Scientist: The target is the sigma 54 modulation protein / ribosomal protein from Burkholderiales: MTPTIIAKGIDASQALRDYIRDSVDSALDWTQDSIHFVTVRITDLNGPKGGKDKRCQIHLKLPGLPNVVVSEVSSSINSAIDRAVLRTSRVVSRVLARAKEIQPVNVPVLRRVAI

The starting design is a 94-residue minibinder: SSSSSGGGSSEEEKEAYSAYLSRHRYTLAGMENALVMVSDHPEAKRIIRSAMSEARSMARKVRKSPTLSTISRGKALFEKHKREFRKLKRALAQ

Backbone model:
């Protein structure tokens, strides 16, 4: 899938956009059929001397399920992205596992009986 | 300058290694999600666990000797697993 990337105060170069896309594709590959869209917001919080000033927020729309919103802050944008993507992967896995437990037949997963 | 090809190669290897490790972490996270999604399919779980073992073994080799050659081999494994998982997903959807 291709995430929508919104940058505020950070130059979203092609290299950075490719990094975000590849990270999201790799981490969410098996759950992408359960995801309506992904928005990644990267923001420079203007910490002129302050260490942690780069924010990455990931918003996922999961049809029929609660939205997932994850936010991470770090001194580098790549670190903020890494943490946000990995935490999102864990949260999505938990949300889908709970949905499968409640509605095992109707969860949008790769499912065939008797294979 | 570009005449300092050794320095550019060292910096190129450093960037490639960082990108490889990031993709490795994300790919493992995706495979953990896959195990959740296919929890009632023992054959699929075995295939995914085998791929995870291969990925971890390759990552150890790349970490031990992070050259463009070993990183290229690691990238080839990502593509192999991508093809295997696409086939597996199609089989499970039928």
């Amino acid at each position: 899938m291709t995430p929508t990337i919104i940058a505020k105060g950070i130059d979203a170069s092609q290299a950075l956009r490719d990094y975000i896309r590849d990270s999201v594709d790799s981490a969410l590959d098996w759950t992408q059929d359960s995801i309506h869209f992904v928005t990644v917001r990267i923001t420079d919080l203007n910490g002129p001397k302050g260490g942690k000033d780069k924010r990455c927020q990931i918003h996922l729309k999961l049809p029929g399920l609660p939205n997932v919103v994850v936010s991470e802050v770090s001194s580098s944008i790549n670190s903020a992205i890494d943490r946000a993507v990995l935490r999102t992967s864990r949260v999505v896995s938990r949300v889908l596992a709970r949905a499968k437990e409640i509605q095992p037949v109707n969860v949008p997963v790769l499912r065939r009986v008797a294979i | 300058s570009s005449s300092s090809s050794g320095g550019g190669s060292s910096e190129e290897e450093k960037e490639a290694y960082s990108a490889y490790l990031s993709r490795h972490r994300y790919t493992l996270a995706g495979m953990e999600n896959a195990l959740v999604m296919v929890s009632d399919h023992p054959e699929a779980k075995r295939i995914i666990r085998s791929a995870m073992s291969e990925a971890r073994s390759m990552a150890r080799k790349v970490r031990k000797s992070p050259t463009l050659s070993t990183i290229s081999r690691g990238k080839a494994l990502f593509e192999k697993h991508k093809r295997e998982f696409r086939k597996l997903k199609r089989a499970l959807a039928q």

How does it sit?

Colleague: The structures and binding effects here all come from computation, not experiment. The binder's first helix lies across target helices, with its Tyr26 against the target's Val85 and Leu86. Side chains from all three binder helices surround Trp30, on a target loop.

Scientist: Take asparagine 33 to aspartate with lysine 89 to glutamine. Asn33 touches the target's Thr31 and hydrogen-bonds to Ser89, Ser93 and the Ala27 backbone, while Lys89 pairs with target Asp29 and touches Trp30. Where does this mutant stand against the start?

Colleague: Far behind in predicted binding, with no reliable placement on the target. Burying a charge or losing the salt bridge could be responsible, but the two can't be separated.

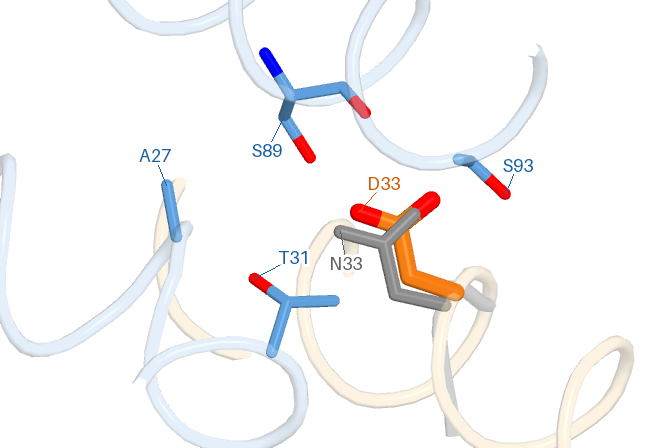
Asparagine 33 to aspartate is overlaid on the earlier pose, with the old side chain gray, the new orange, and target Ala27, Thr31, Ser89 and Ser93 blue. In every panel, a dashed line is a polar contact in that particular model; some don't hold up in repeat predictions, and the text doesn't count them.

Scientist: The binder's loop residue His41 grazes the target's Leu110, Arg111 and Arg112. Does histidine 41 to threonine make the association less stable?

Colleague: No, predicted stability is about the same. Threonine makes no lasting contact, and the histidine probably contributed little. The starting design remains the incumbent, our best so far.

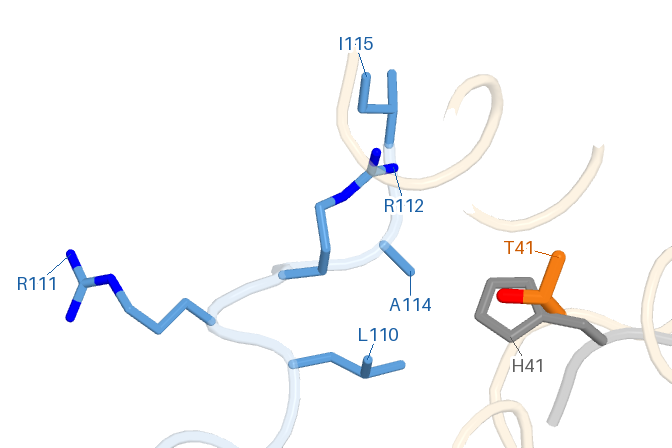
Histidine 41 to threonine is shown near target Leu110, Arg111 and Arg112.

Scientist: Consider tyrosine 26 to glutamate with phenylalanine 85 to asparagine. Tyr26 covers the target patch from Ser23 and Ala27 across to Leu86, hydrogen-bonding to Asp82. Phe85, on the binder's third helix, touches target Trp30. Should this mutant bind worse?

Colleague: No, it is predicted to bind better, and it becomes the incumbent. Glu26 keeps much of the packing and hydrogen-bonds to target Ser23, though it sits near the like-charged Asp82. Asn85 still touches target Trp30, now joined by the binder's Leu92, and binder Ser22 bonds to target Asp82. Those gains may outweigh the repulsion, but neither mutation can be credited alone.

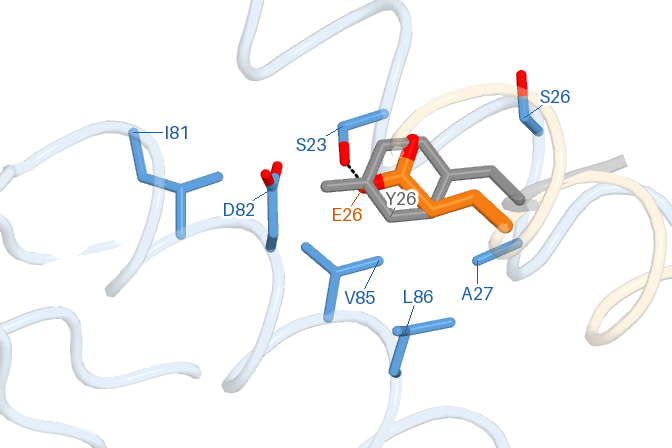
Tyrosine 26 to glutamate is shown with target Ser23, Ala27, Asp82, Val85 and Leu86.

Scientist: Now glutamate 26 to phenylalanine, on that same patch, with alanine 34 to glycine, where the first helix rests on target Trp30. True or false: this strengthens binding.

Colleague: True, modelled binding improves, and both mutations carry forward. Phe26 lies against the target's Ser23, Ala27, Asp82, Val85 and Leu86. Gly34 hardly reaches target Trp30, but binder Met37 now meets that ring and target Leu110, and binder Asp40 pairs with target Lys100. Relieving charge repulsion and making room for the tryptophan are both plausible reasons.

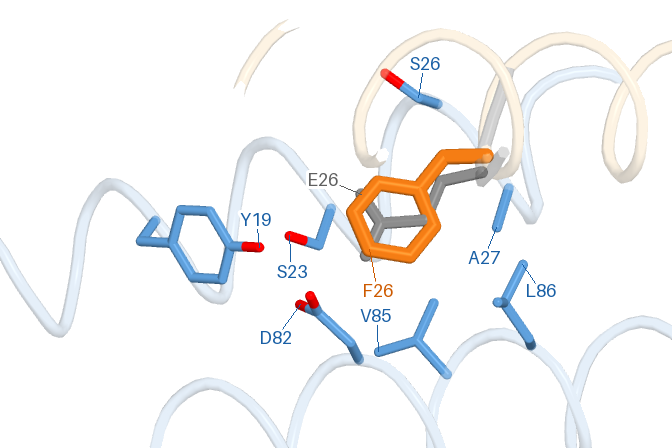
Glutamate 26 to phenylalanine is shown with target Ser23, Ala27, Asp82, Val85 and Leu86.

Scientist: Leu88, on the binder's third helix, presses against target Trp30. Could leucine 88 to lysine weaken the interaction?

Colleague: Yes, it is expected to weaken it greatly, and no dependable pose emerges. The likely problem is a charge in the greasy pocket that receives the tryptophan.

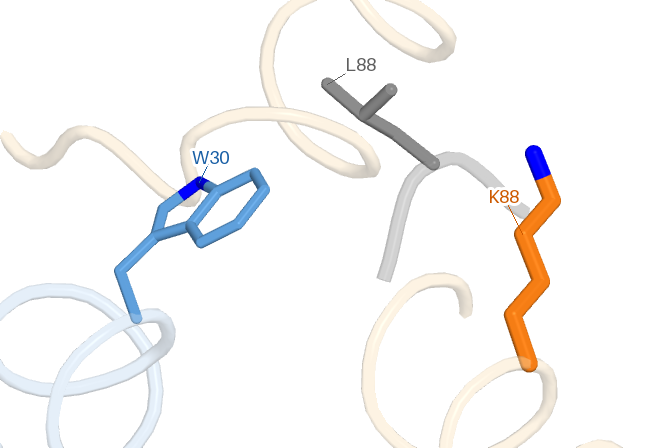
Leucine 88 to lysine is overlaid on the earlier pose beside target Trp30.

Scientist: What about asparagine 33 to tyrosine with leucine 92 to tyrosine? Asn33 bonds to the target's Ser89 and Ser93, and Leu92 touches its Trp30, Leu110 and Val113. Can I order this without losing binding?

Colleague: No, predicted binding drops sharply. Tyr33 reaches the target's Trp30, Thr31, Ser93 and Leu96, but Tyr92 has no stable contact, and the binder shifts. One or both rings may be too bulky.

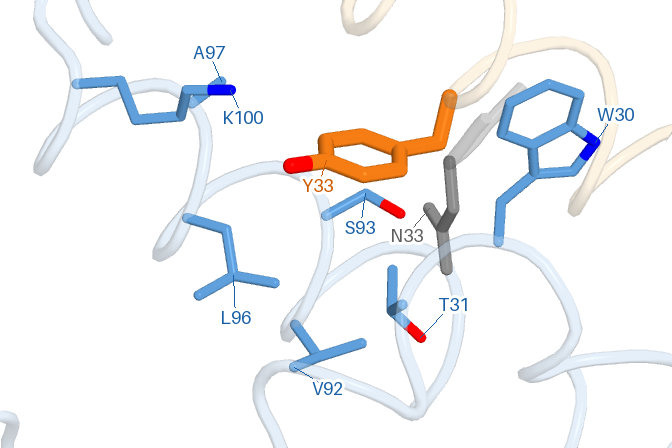
Asparagine 33 to tyrosine is shown with target Trp30, Thr31, Ser93 and Leu96.

Scientist: On the first helix, take arginine 23 to lysine with phenylalanine 26 to tyrosine. Arg23 hydrogen-bonds to target Ser26, and Phe26 covers the patch around target Val85. Where does this stand against the incumbent?

Colleague: Level in the predictions, so the incumbent stays. Lys23 keeps the hydrogen bond and adds a salt bridge to target Asp22. Tyr26 bonds to target Tyr19 and Asp82, while binder Ser22 loses its bond to that aspartate. The new polar contacts may only repay the cost of displacing water and other partners.

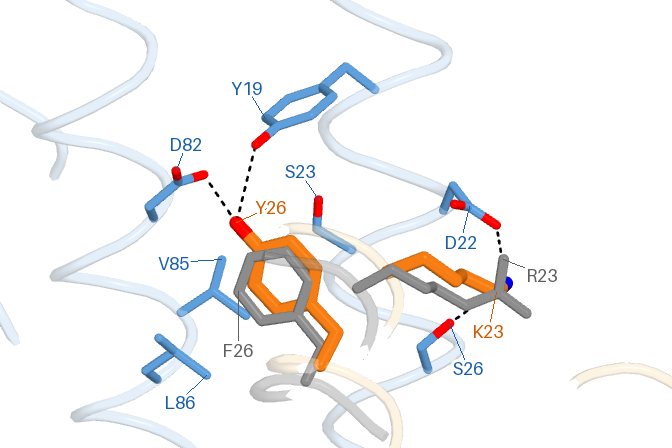
Arginine 23 to lysine and phenylalanine 26 to tyrosine are shown with target Tyr19, Asp22, Ser26 and Asp82.

Scientist: Binder Arg25 leans on target Leu86, and binder Gly34 skims target Trp30. Does arginine 25 to histidine with glycine 34 to serine make the association less stable?

Colleague: Yes, much less stable, as computed. His25 scarcely reaches the leucine, while Ser34 presses on the tryptophan. Lost packing or a polar group crowding the ring could explain it.

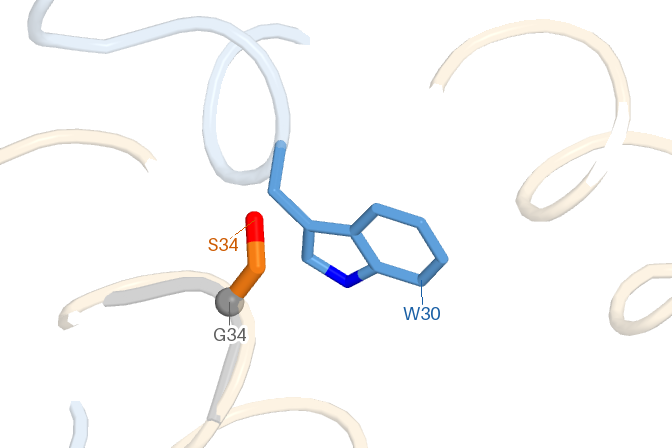
Glycine 34 to serine is shown beside target Trp30, with the old binder overlaid on the new pose.

Scientist: Consider phenylalanine 26 to isoleucine with leucine 88 to glutamate. The old residues contact the target's Val85 patch and Trp30, respectively. In deciding what to keep, should I expect worse binding?

Colleague: Yes, the prediction is far worse. Ile26 holds only the target's Ala27, Val85 and Leu86, Glu88 lets go of the tryptophan, and the binder moves. Given the lysine result, I suspect the charge at 88, though the smaller residue at 26 may contribute.

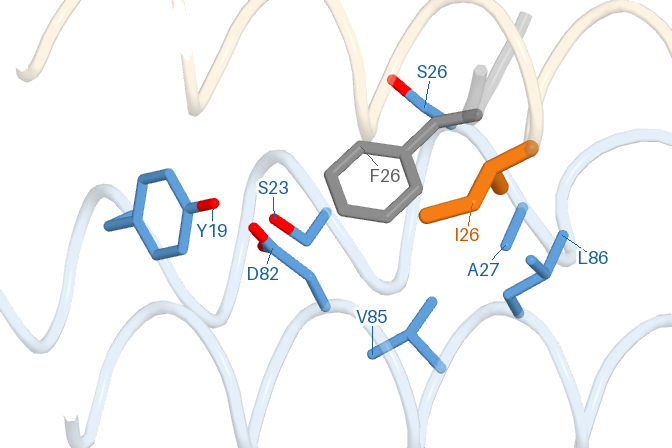
Phenylalanine 26 to isoleucine is shown with target Ser23, Ala27, Asp82, Val85 and Leu86.

Scientist: Ala93, ending the binder's third helix, brushes the target's Val109, Arg112 and Val113. True or false: alanine 93 to serine strengthens binding.

Colleague: False; predicted binding is essentially unchanged, and alanine stays. Serine finds no consistent partner, suggesting this position is peripheral.

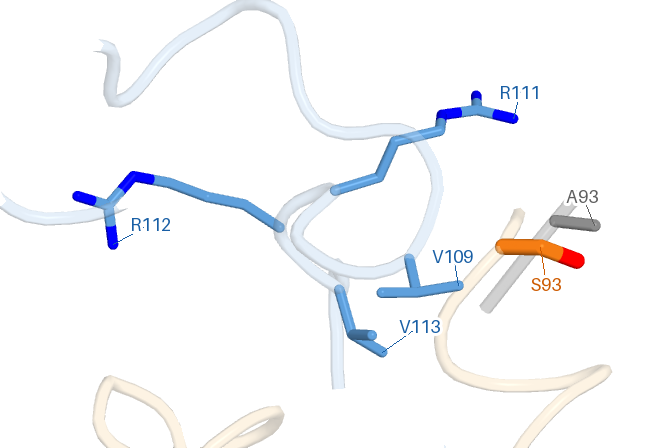
Alanine 93 to serine is shown near target Val109, Arg112 and Val113.

Scientist: Gly30, on the binder's first helix, lightly contacts the target's Ser26, Ala27, Trp30 and Ser89. Could glycine 30 to lysine weaken the interaction?

Colleague: Yes, severely, according to the prediction, and the binder can't be placed with confidence. Glycine probably lets the helix approach closely, leaving no room for a long, charged side chain.

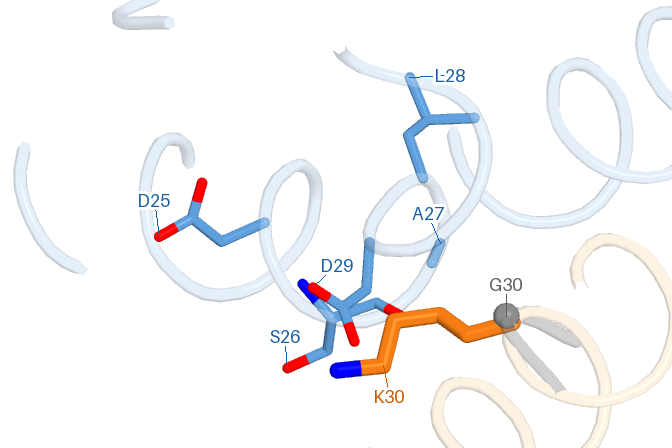
Glycine 30 to lysine is overlaid on the earlier pose near target Ser26, Ala27, Leu28 and Asp29.

Scientist: Take asparagine 33 to lysine with methionine 37 to phenylalanine. Asn33 bonds to the target's Ser89 and Ser93, and Met37 touches its Trp30, Thr31, Leu96, Val107 and Leu110. Is this safe to order?

Colleague: No, binding is expected to fall steeply. Lys33 touches only target Ser93, and Phe37 only target Leu96. Binder Ser39 also loses its bond to target Lys100. Neither replacement seems to fit as well, though their shares of the loss are unknown.

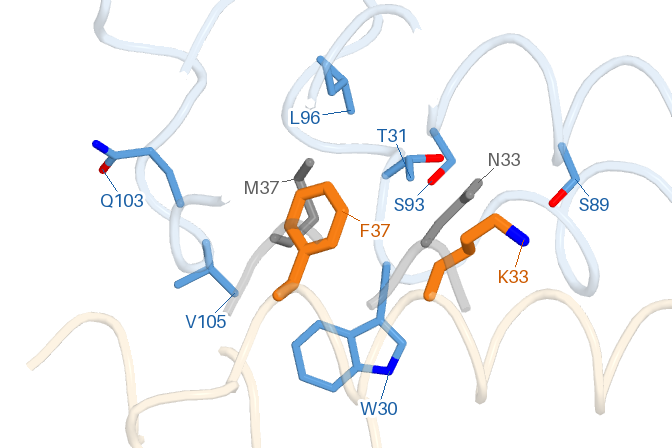
Asparagine 33 to lysine and methionine 37 to phenylalanine are shown with target Trp30, Thr31, Ser93 and Leu96.

Scientist: The binder's Ile48, on the second helix, and its Leu88 both touch target Trp30. Where does isoleucine 48 to valine with leucine 88 to phenylalanine stand?

Colleague: Far behind the incumbent in modelled binding. Both new residues still touch the tryptophan, but the binder repositions and its Met37 loses that ring. The pocket's shape apparently matters as well as its greasiness.

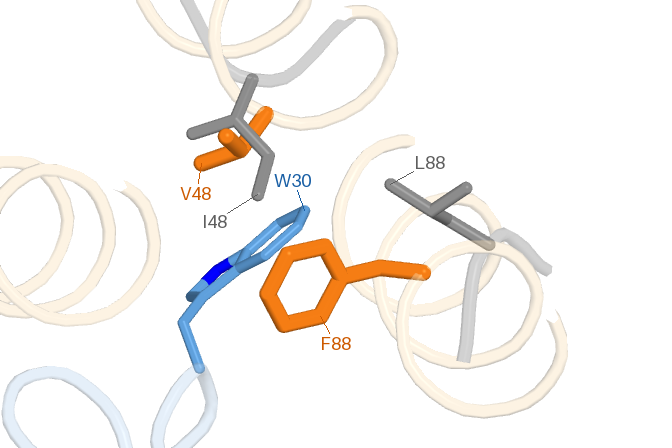
Isoleucine 48 to valine and leucine 88 to phenylalanine are shown with target Trp30.

Scientist: Now arginine 25 to leucine with lysine 89 to phenylalanine. Arg25 rests on target Leu86, while Lys89 touches target Trp30 and binds both the side chain and backbone of Asp29. Is the association less stable?

Colleague: Yes, computed stability falls. Leu25 still meets target Leu86, and Phe89 lies against target Trp30 and Asp33. That packing probably doesn't replace the lysine's salt bridge and hydrogen bond, although the mutation at 25 could also matter.

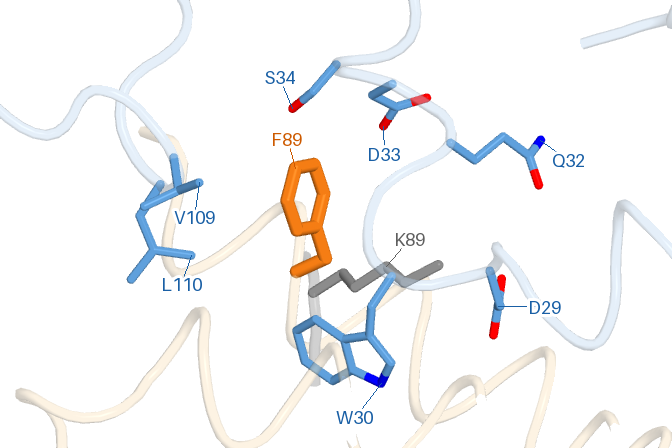
Lysine 89 to phenylalanine is shown with target Asp29, Trp30 and Asp33.

Scientist: What about asparagine 33 to methionine? Asn33 touches the target's Thr31 and hydrogen-bonds to its Ser89 and Ser93. Should this mutant bind worse?

Colleague: No, it is predicted to bind better, and becomes the incumbent. Met33 nestles among the target's Leu28, Trp30, Thr31, Ser89, Val92 and Leu96, and binder Met37 gains target Val109 and Val113. A flexible, uncharged chain seems to reach hydrophobic surface beyond the serines, outweighing the lost hydrogen bonds.

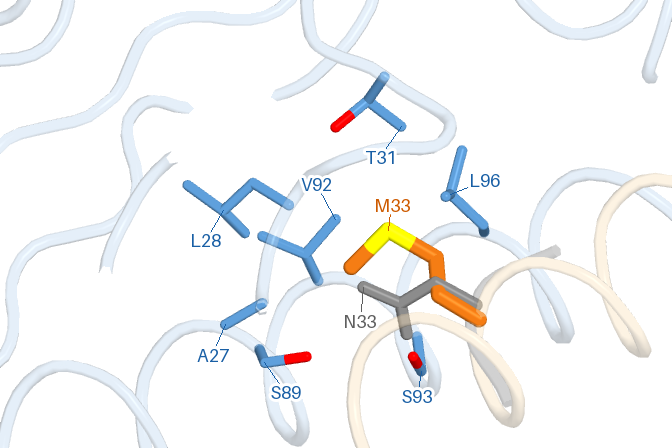
Asparagine 33 to methionine is shown with target Leu28, Thr31, Ser89, Val92 and Leu96.

Scientist: Take phenylalanine 26 to tyrosine, on the target's Val85 patch, with methionine 33 to asparagine, in the pocket you just described. True or false: this strengthens binding.

Colleague: False; predicted binding gets much weaker. Tyr26 bonds to target Asp82 and Asn33 regains the serine bonds, but the deeper packing disappears. Losing methionine is the likelier cause, since it helped by itself and Tyr26 was tolerated alongside Lys23.

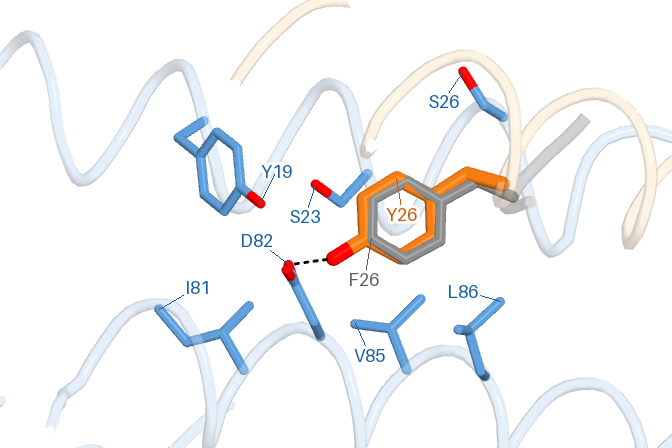
Phenylalanine 26 to tyrosine is shown with target Ser23, Asp82, Val85 and Leu86.

Scientist: Which design comes out best?

Colleague: The one carrying tyrosine 26 to phenylalanine, asparagine 33 to methionine, alanine 34 to glycine and phenylalanine 85 to asparagine. It is predicted to bind far better than the start, with a confidently modelled interface. Its sequence is: SSSSSGGGSSEEEKEAYSAYLSRHRFTLAGMEMGLVMVSDHPEAKRIIRSAMSEARSMARKVRKSPTLSTISRGKALFEKHKRENRKLKRALAQ

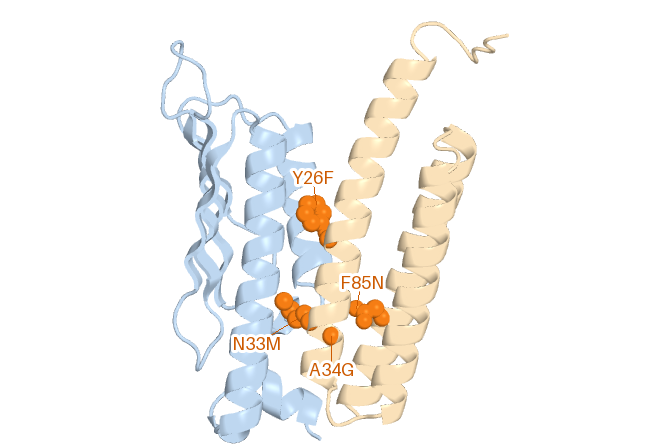
The final complex is shown with the target pale blue, the binder pale orange and the side chains that differ from the start as orange spheres.

Scientist: So what does this target want from a binder?

Colleague: The predictions favor a well-fitted, mostly nonpolar pocket for its Trp30, lined by the binder's Met37, Val38, Ile48, Leu88 and Leu92. Beside that pocket, binder Asn85 and Lys89 bond to target Asp29. On the first helix, they favor methionine at 33, the only gain traced to a single mutation, and glycine at 30. An aromatic ring at 26 and glycine at 34 also fit, though that evidence comes from paired mutations.

They argue against lysine at 30 or 88. With less certainty, they discourage other charges at 33 or 88, bigger rings around the tryptophan pocket, and giving up Lys89. Extra polar contacts at the rim bring no evident predicted gain.